# A helical minibinder against a DUF1330 protein

The target is a DUF1330 domain-containing protein from Alteromonadales, possibly just one domain of it. Its site combines a helical face, running from Leu16 to Thr31, with neighbouring strand and loop residues, including Leu37, Ala40, Ser41, Gln42 and Ile54.

Target sequence: MKCYVITNYSVDQNKLDEYLEYTKKATEITTKFGGRLLVASQENQVVEGHPENIIAVIEFDSKEQAQMWYTSEEYTAIKDLRTKVTIAGWLIFSDEFKL

Starting binder: SLMSPEEIAEFLEKIIEKYKYSKNAMSLIFLIMVLFVFAAQYKNDEGVTAEIEELIKKIKKKLKKLAKREKEEEEEEEEE

Computed backbone of the complex, before any changes:
Amino acid sequence: MKCYVITNYSVDQNKLDEYLEYTKKATEITTKFGGRLLVASQENQVVEGHPENIIAVIEFDSKEQAQMWYTSEEYTAIKDLRTKVTIAGWLIFSDEFKL
Amino acid sequence: SLMSPEEIAEFLEKIIEKYKYSKNAMSLIFLIMVLFVFAAQYKNDEGVTAEIEELIKKIKKKLKKLAKREKEEEEEEEEE
């Protein structure tokens, strides 16, 4: 059963170089762990509420695989860089809706 | 799945179009992120990876220019 990593966040505009470094490393690590980037957008139509401006959705073949990615030594090494450049946000795992 | 040479050319042309008309630094970062993902799929094709790397270089130059401009504009607004 597939698992989706869903994240909504904003980035400090004074730290864009560090954010670019993070995106390069994160893309490599995500690909290594079998994650597929389905959504990555900074231009979202807000219909309701007050989300942060960036949304990303990563598909994994299972929740276990998503957990292996998130807790990996590789991704853990860049979590501080991610935290340093983000102002606000959240990240969740959500299972595939399948009856 | 891997794209045909024609599909690759069309994809890169779309990225070039978006890069030329992008209005802010964050938009350019997201174009580079797309190219990182694409490069990973074609890592064994030296011709494709060379084109991607050259395009990333061009986008990074514009990114630095826009990021500097946006920072200067932000500082001017705060002084008012």

Every structure and outcome here is a model's prediction, untested by experiment. Each variant is built on and compared with the baseline, the best design so far. Substitutions always refer to the 80-residue binder.

## The middle of helix 2

Binder Phe30 rests against the target's Ala40, Ser41, Gln42 and Ile54, while Glu74 grazes target Gln13. Should we prioritize phenylalanine 30 to arginine with glutamate 74 to lysine? No, predicted binding falls sharply. Arg30 only skims the patch, Lys74 has no steady contact, and binder Met26 loses target Tyr19. A flexible, charged chain probably substitutes poorly for the ring.

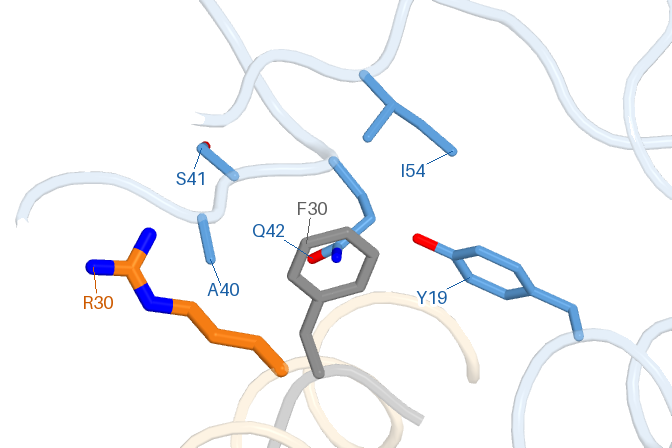
Phenylalanine 30 to arginine, old side chain gray and new orange, with target Tyr19, Ala40, Ser41, Gln42 and Ile54 in blue. In every panel, a dashed line is a polar contact in that particular model; the discussion ignores those that don't recur across predictions.

Binder Ile29 lies against target Leu16 and Tyr19. Does isoleucine 29 to valine, with phenylalanine 30 to valine, strengthen or weaken the complex? It weakens it greatly in the model. Val29 keeps both partners and adds Leu20, but Val30 reaches only Gln42, making lost coverage there the likelier cause.

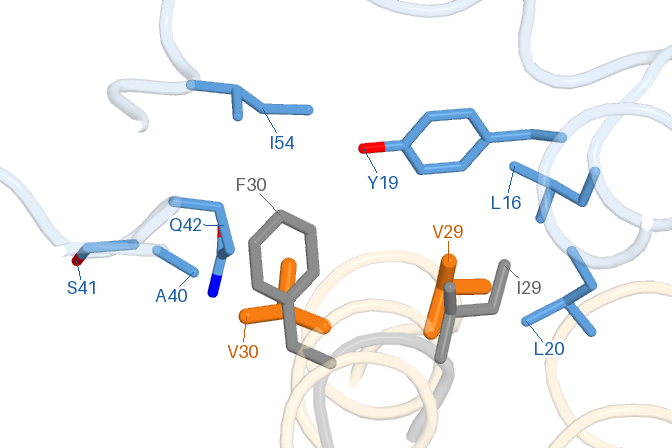
Valines at 29 and 30, with target Leu16, Tyr19, Leu20, Gln42 and Ile54.

## Helix 3 and its neighbours on helix 2

Binder Lys60 leans on target Leu20. Is lysine 60 to leucine harmful or helpful? Harmful, by prediction. Leu60 hardly meets Leu20, so although leucine is more hydrophobic, it may lack the reach of lysine's long stem.

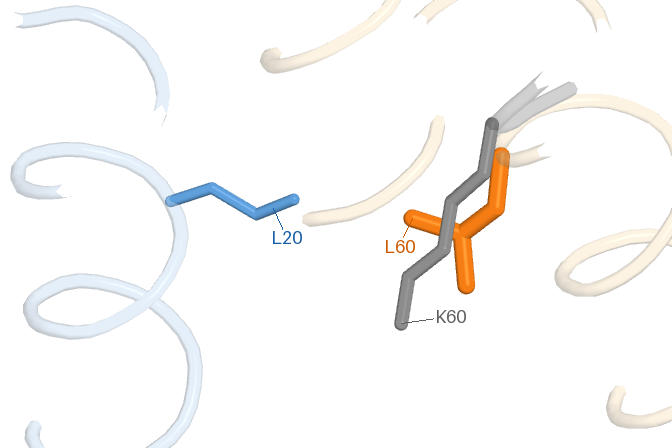
Lysine 60 to leucine, beside target Leu20.

Binder Val34 has no steady target contact, and Glu74 only brushes target Gln13. Is predicted binding better after valine 34 to glutamine with glutamate 74 to lysine, or not? Better, yes, and both enter the baseline. Neither new residue touches the target steadily, so the contacts leave the gain unexplained.

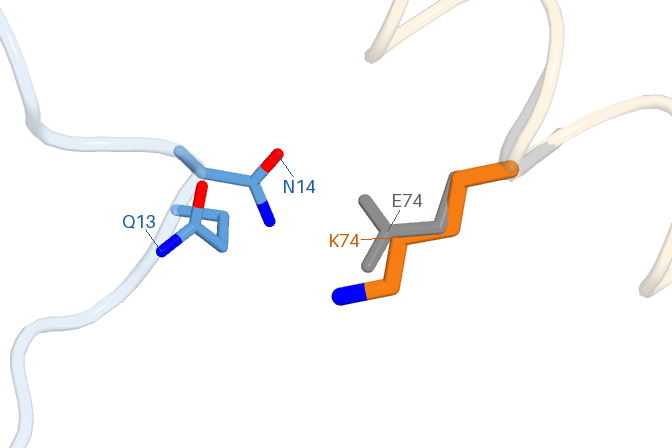
Glutamate 74 to lysine, near target Gln13 and Asn14.

Binder Phe30 still spans target Ala40, Ser41, Gln42 and Ile54. Would phenylalanine 30 to alanine, alone, be a gain or a loss? A large predicted loss. Ala30 scarcely reaches Gln42, and binder Met26 slips off target Val11 and Tyr19. The ring apparently both fills this patch and helps seat its neighbour.

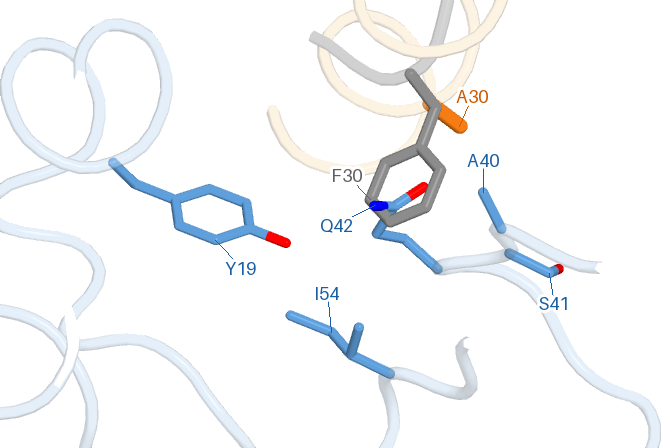
Phenylalanine 30 to alanine, with target Tyr19, Ala40, Ser41, Gln42 and Ile54.

Binder Lys60 sits on target Leu20, and Glu70 grazes Gln13. Should we prioritize lysine 60 to arginine with glutamate 70 to valine? No, computed binding falls. Arg60 retains Leu20, Val70 has no steady contact, and binder Ala40 leaves target Thr31. These small shifts do not identify the cause.

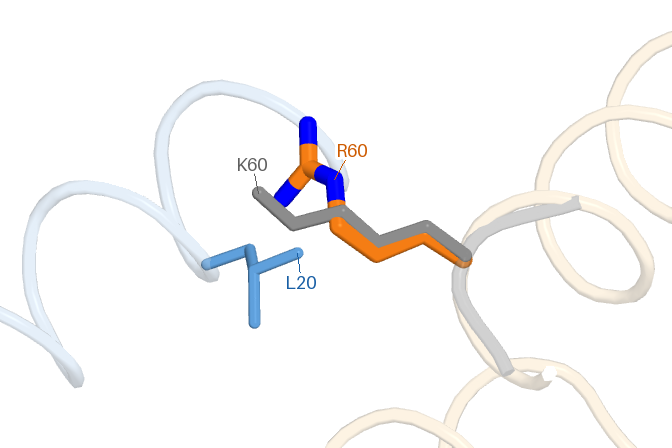
Lysine 60 to arginine, beside target Leu20.

## Along the length of helix 2

Binder Ala25 brushes target Leu16, and binder Ala40 touches target Thr31. Does alanine 25 to leucine, with alanine 40 to aspartate, strengthen or weaken the complex? The model says it weakens it greatly. Yet Leu25 now packs against Leu16, and Asp40 adds a hydrogen bond to Thr31. Crowding or a partly buried charge could be responsible, but the contacts do not tell us.

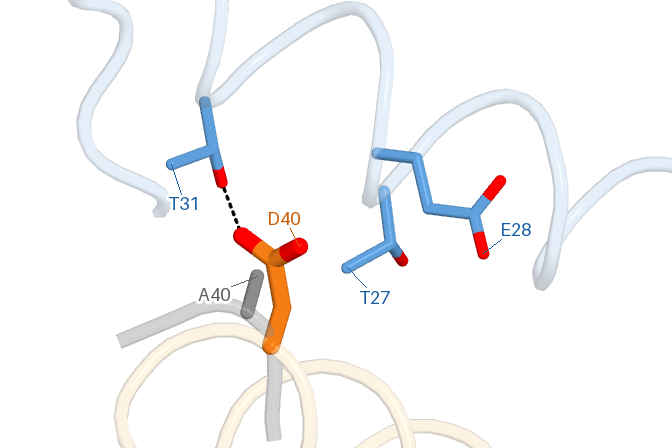
Alanine 40 to aspartate, with target Thr27, Glu28 and Thr31.

Binder Met33 contacts only target Thr23. Is methionine 33 to phenylalanine harmful or helpful? Helpful, as predicted, and it joins the baseline. Phe33 keeps Thr23 and adds target Leu37 and Ala40. Its broad ring seems to bridge helix and strand, covering nonpolar surface that methionine misses.

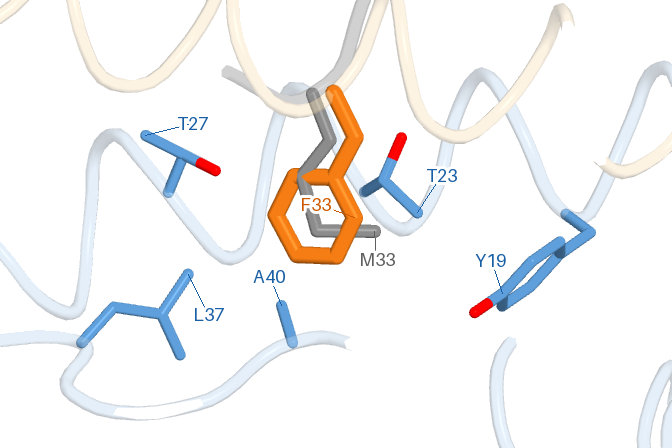
Methionine 33 to phenylalanine, with target Tyr19, Thr23, Thr27, Leu37 and Ala40.

## Around the target's Leu16 and Tyr19

Binder Met26 nestles among target Val11, Tyr19, Gln42 and Ile54, while Ala67 grazes Leu16. Is binding better after methionine 26 to proline with alanine 67 to histidine, or not? It is predicted to be far worse. Pro26 trades that packing for Leu16 and a backbone hydrogen bond to Gln42, and His67 merely brushes Asp17. Binder Phe30 also loses a contact it has acquired with Tyr19. Proline's short, rigid ring may disturb how the helix sits.

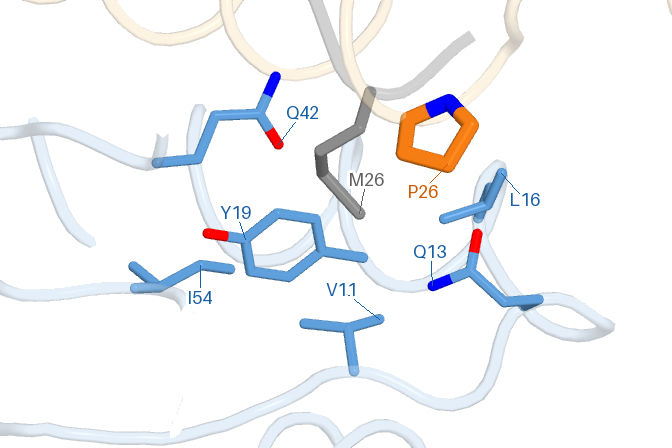
Methionine 26 to proline, with target Val11, Leu16, Tyr19, Gln42 and Ile54.

Met26 has those same partners, and binder Leu63 barely reaches target Leu20. Would methionine 26 to leucine with leucine 63 to tyrosine be a gain or a loss? A predicted gain, and both are carried forward. Leu26 keeps only Tyr19 and Gln42. Tyr63, however, covers Leu16 and Leu20 and hydrogen-bonds to Asp17 and to the backbone of Leu16 and Asp17. A ring with a polar tip plausibly suits this mixed surface, though neither substitution is tried alone.

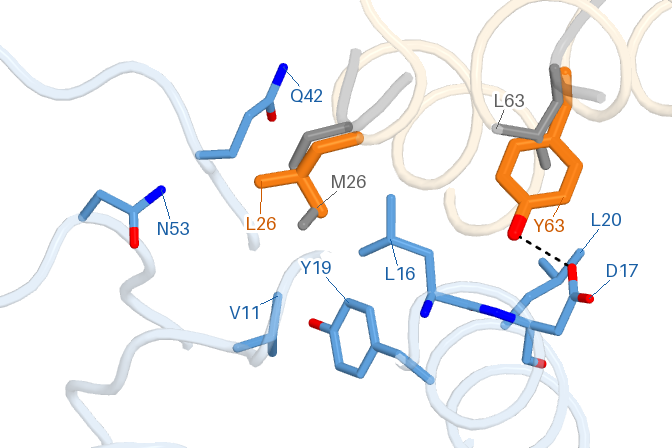
Leucine at 26 and tyrosine at 63, with target Leu16, Asp17, Tyr19, Leu20 and Gln42.

## Where helix 2 meets the strands

Binder Phe30 now touches target Tyr19, Ala40, Ser41, Gln42 and Ile54, while Ile59 has no steady contact. Should we prioritize phenylalanine 30 to isoleucine with isoleucine 59 to valine? No, modelled binding falls. Ile30 keeps only Tyr19 and Gln42, and Val59 stays off the target. Hydrophobic character without the ring's breadth appears insufficient here.

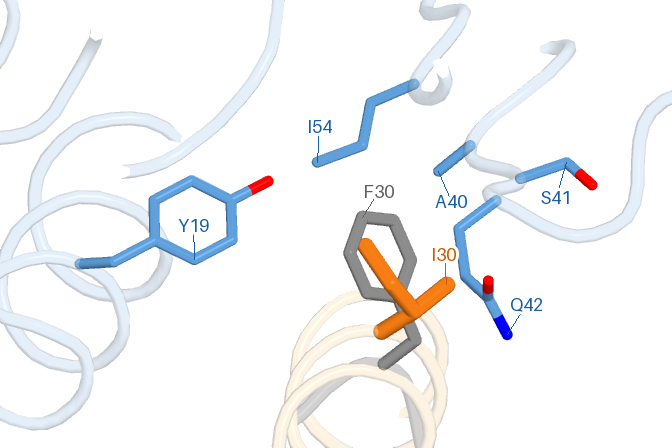
Phenylalanine 30 to isoleucine, with target Tyr19, Ala40, Ser41, Gln42 and Ile54.

Binder Ile32 rests on target Leu20. Does isoleucine 32 to valine, with phenylalanine 30 to aspartate, strengthen or weaken the complex? It weakens it greatly, by prediction. Val32 retains Leu20, but Asp30 holds only Gln42, and binder Leu26 and Ser27 lose their former contacts. A short, charged group probably fits this largely nonpolar patch poorly.

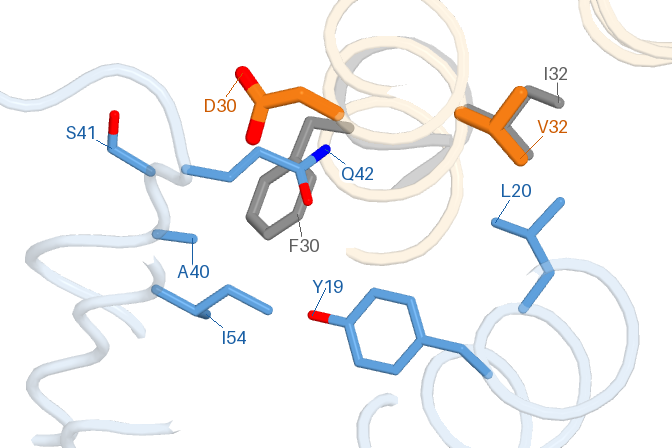
Aspartate at 30 and valine at 32, with target Tyr19, Leu20, Ala40, Gln42 and Ile54.

Binder Phe36 lies across target Leu20, Thr23, Lys24 and Thr27. Is phenylalanine 36 to glutamate, with phenylalanine 30 to leucine, harmful or helpful? Very harmful in the model. Glu36 loses Leu20 and Thr23, and Leu30 loses Ala40 and Ile54. Removing both rings likely uncovers too much surface, which a negative charge near Lys24 does not offset.

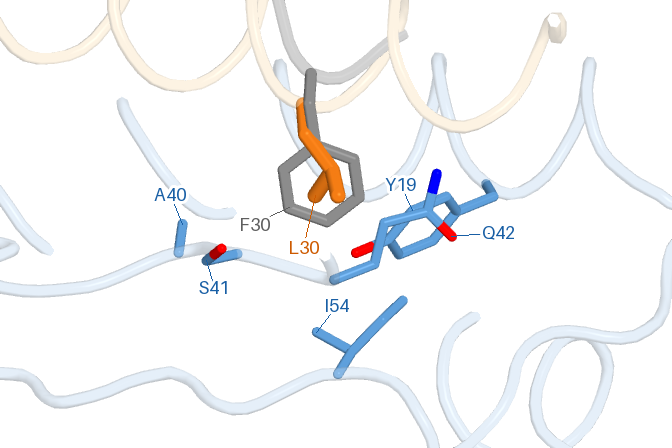
Phenylalanine 30 to leucine, with target Tyr19, Ala40, Ser41, Gln42 and Ile54.

Binder Phe33 contacts target Thr23, Leu37 and Ala40. Is binding better after phenylalanine 33 to tryptophan with phenylalanine 30 to leucine, or not? Not better; predicted binding is about unchanged, so the baseline stays. Leu30 touches only Ser41 and Gln42, while Trp33 keeps the old contacts and hydrogen-bonds to Thr27. The larger ring may compensate for its smaller neighbour, or leucine may simply be tolerated.

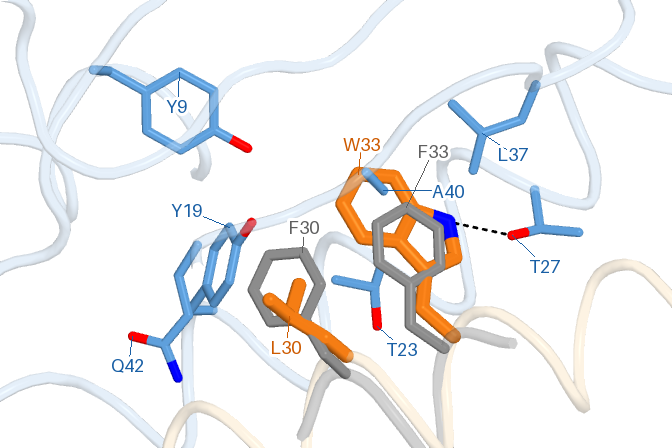
Tryptophan at 33 and leucine at 30, with target Tyr19, Thr23, Thr27, Leu37, Ala40 and Gln42.

## Positions across the three helices

Binder Val48, in helix 3, makes no steady target contact. Would valine 48 to leucine be a gain or a loss? Neither one, the model says, and it is not kept. Leu48 also stays clear of the target, presumably leaving the interface undisturbed.

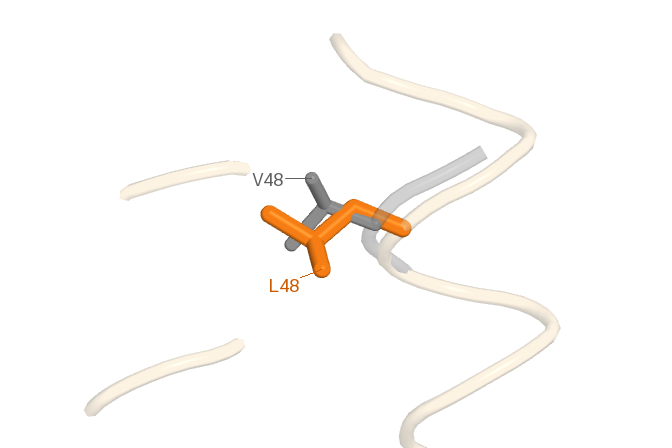
Valine 48 to leucine, with no target residue close enough to draw.

Binder Ile16, in helix 1, likewise has no steady contact. Should we prioritize isoleucine 16 to lysine? There is no particular reason to, as predicted binding is about the same. Binder Ala40 regains target Thr31, but the new charge is probably too remote to matter.

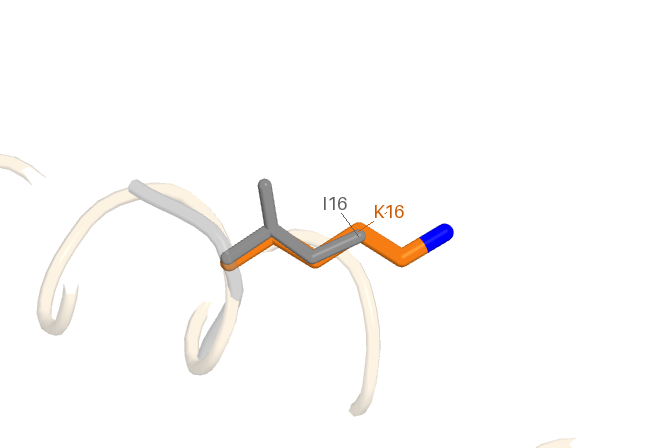
Isoleucine 16 to lysine, with no target residue close enough to draw.

Binder Phe33 still bridges target Thr23, Leu37 and Ala40. Does phenylalanine 33 to tyrosine strengthen or weaken the complex? It does neither in the model, and phenylalanine stays. Tyr33 makes the same contacts with no new hydrogen bond to the target, suggesting that the ring does the work.

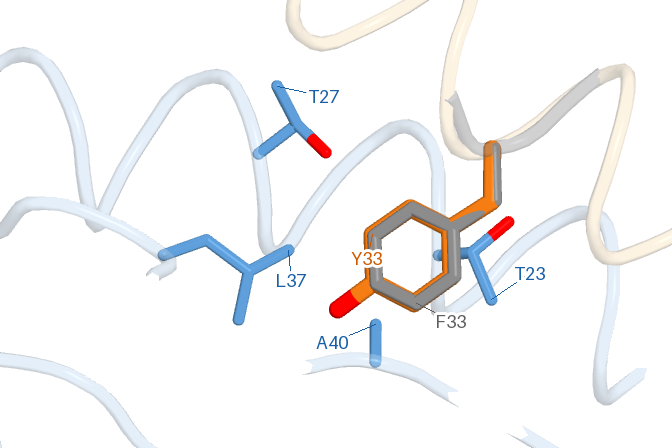
Phenylalanine 33 to tyrosine, with target Thr23, Thr27, Leu37 and Ala40.

## What this target wants

The best design carries Leu26, Phe33, Gln34, Tyr63 and Lys74. It is predicted to bind far better than the start, with a confidently modelled interface.

Final binder: SLMSPEEIAEFLEKIIEKYKYSKNALSLIFLIFQLFVFAAQYKNDEGVTAEIEELIKKIKKKYKKLAKREKEEKEEEEEE

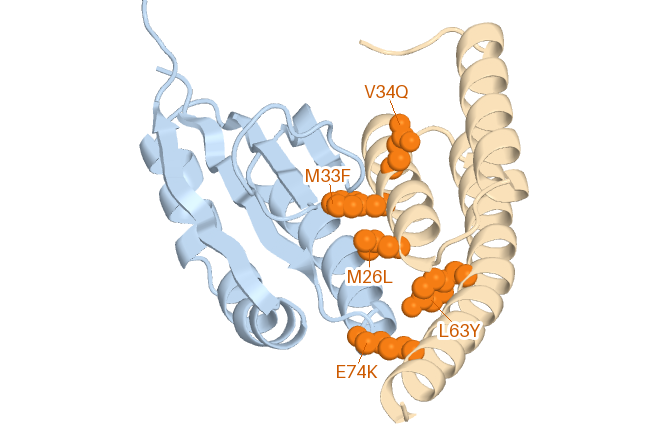
The final complex, target pale blue and binder pale orange, with side chains that differ from the start as orange spheres.

The predictions favor a row of aromatic rings on binder helix 2. Phe30 covers the target's Tyr19, Ala40, Ser41, Gln42 and Ile54. Position 33 takes phenylalanine or tyrosine to reach target Thr23, Leu37 and Ala40, while Phe36 lies along the target's helix.

Around these, binder Leu26, Ile29 and Ile32 supply nonpolar packing, and Ser27 hydrogen-bonds to target Gln42. On helix 3, the predictions favor keeping Lys60 and, alongside Leu26, placing tyrosine at 63 to meet target Leu16, Asp17 and Leu20.

They argue against small or charged residues at binder position 30, where only leucine paired with Trp33 matches phenylalanine. Proline at 26, glutamate at 36, and leucine at 25 with aspartate at 40 also warrant caution, although each is seen only in a double substitution.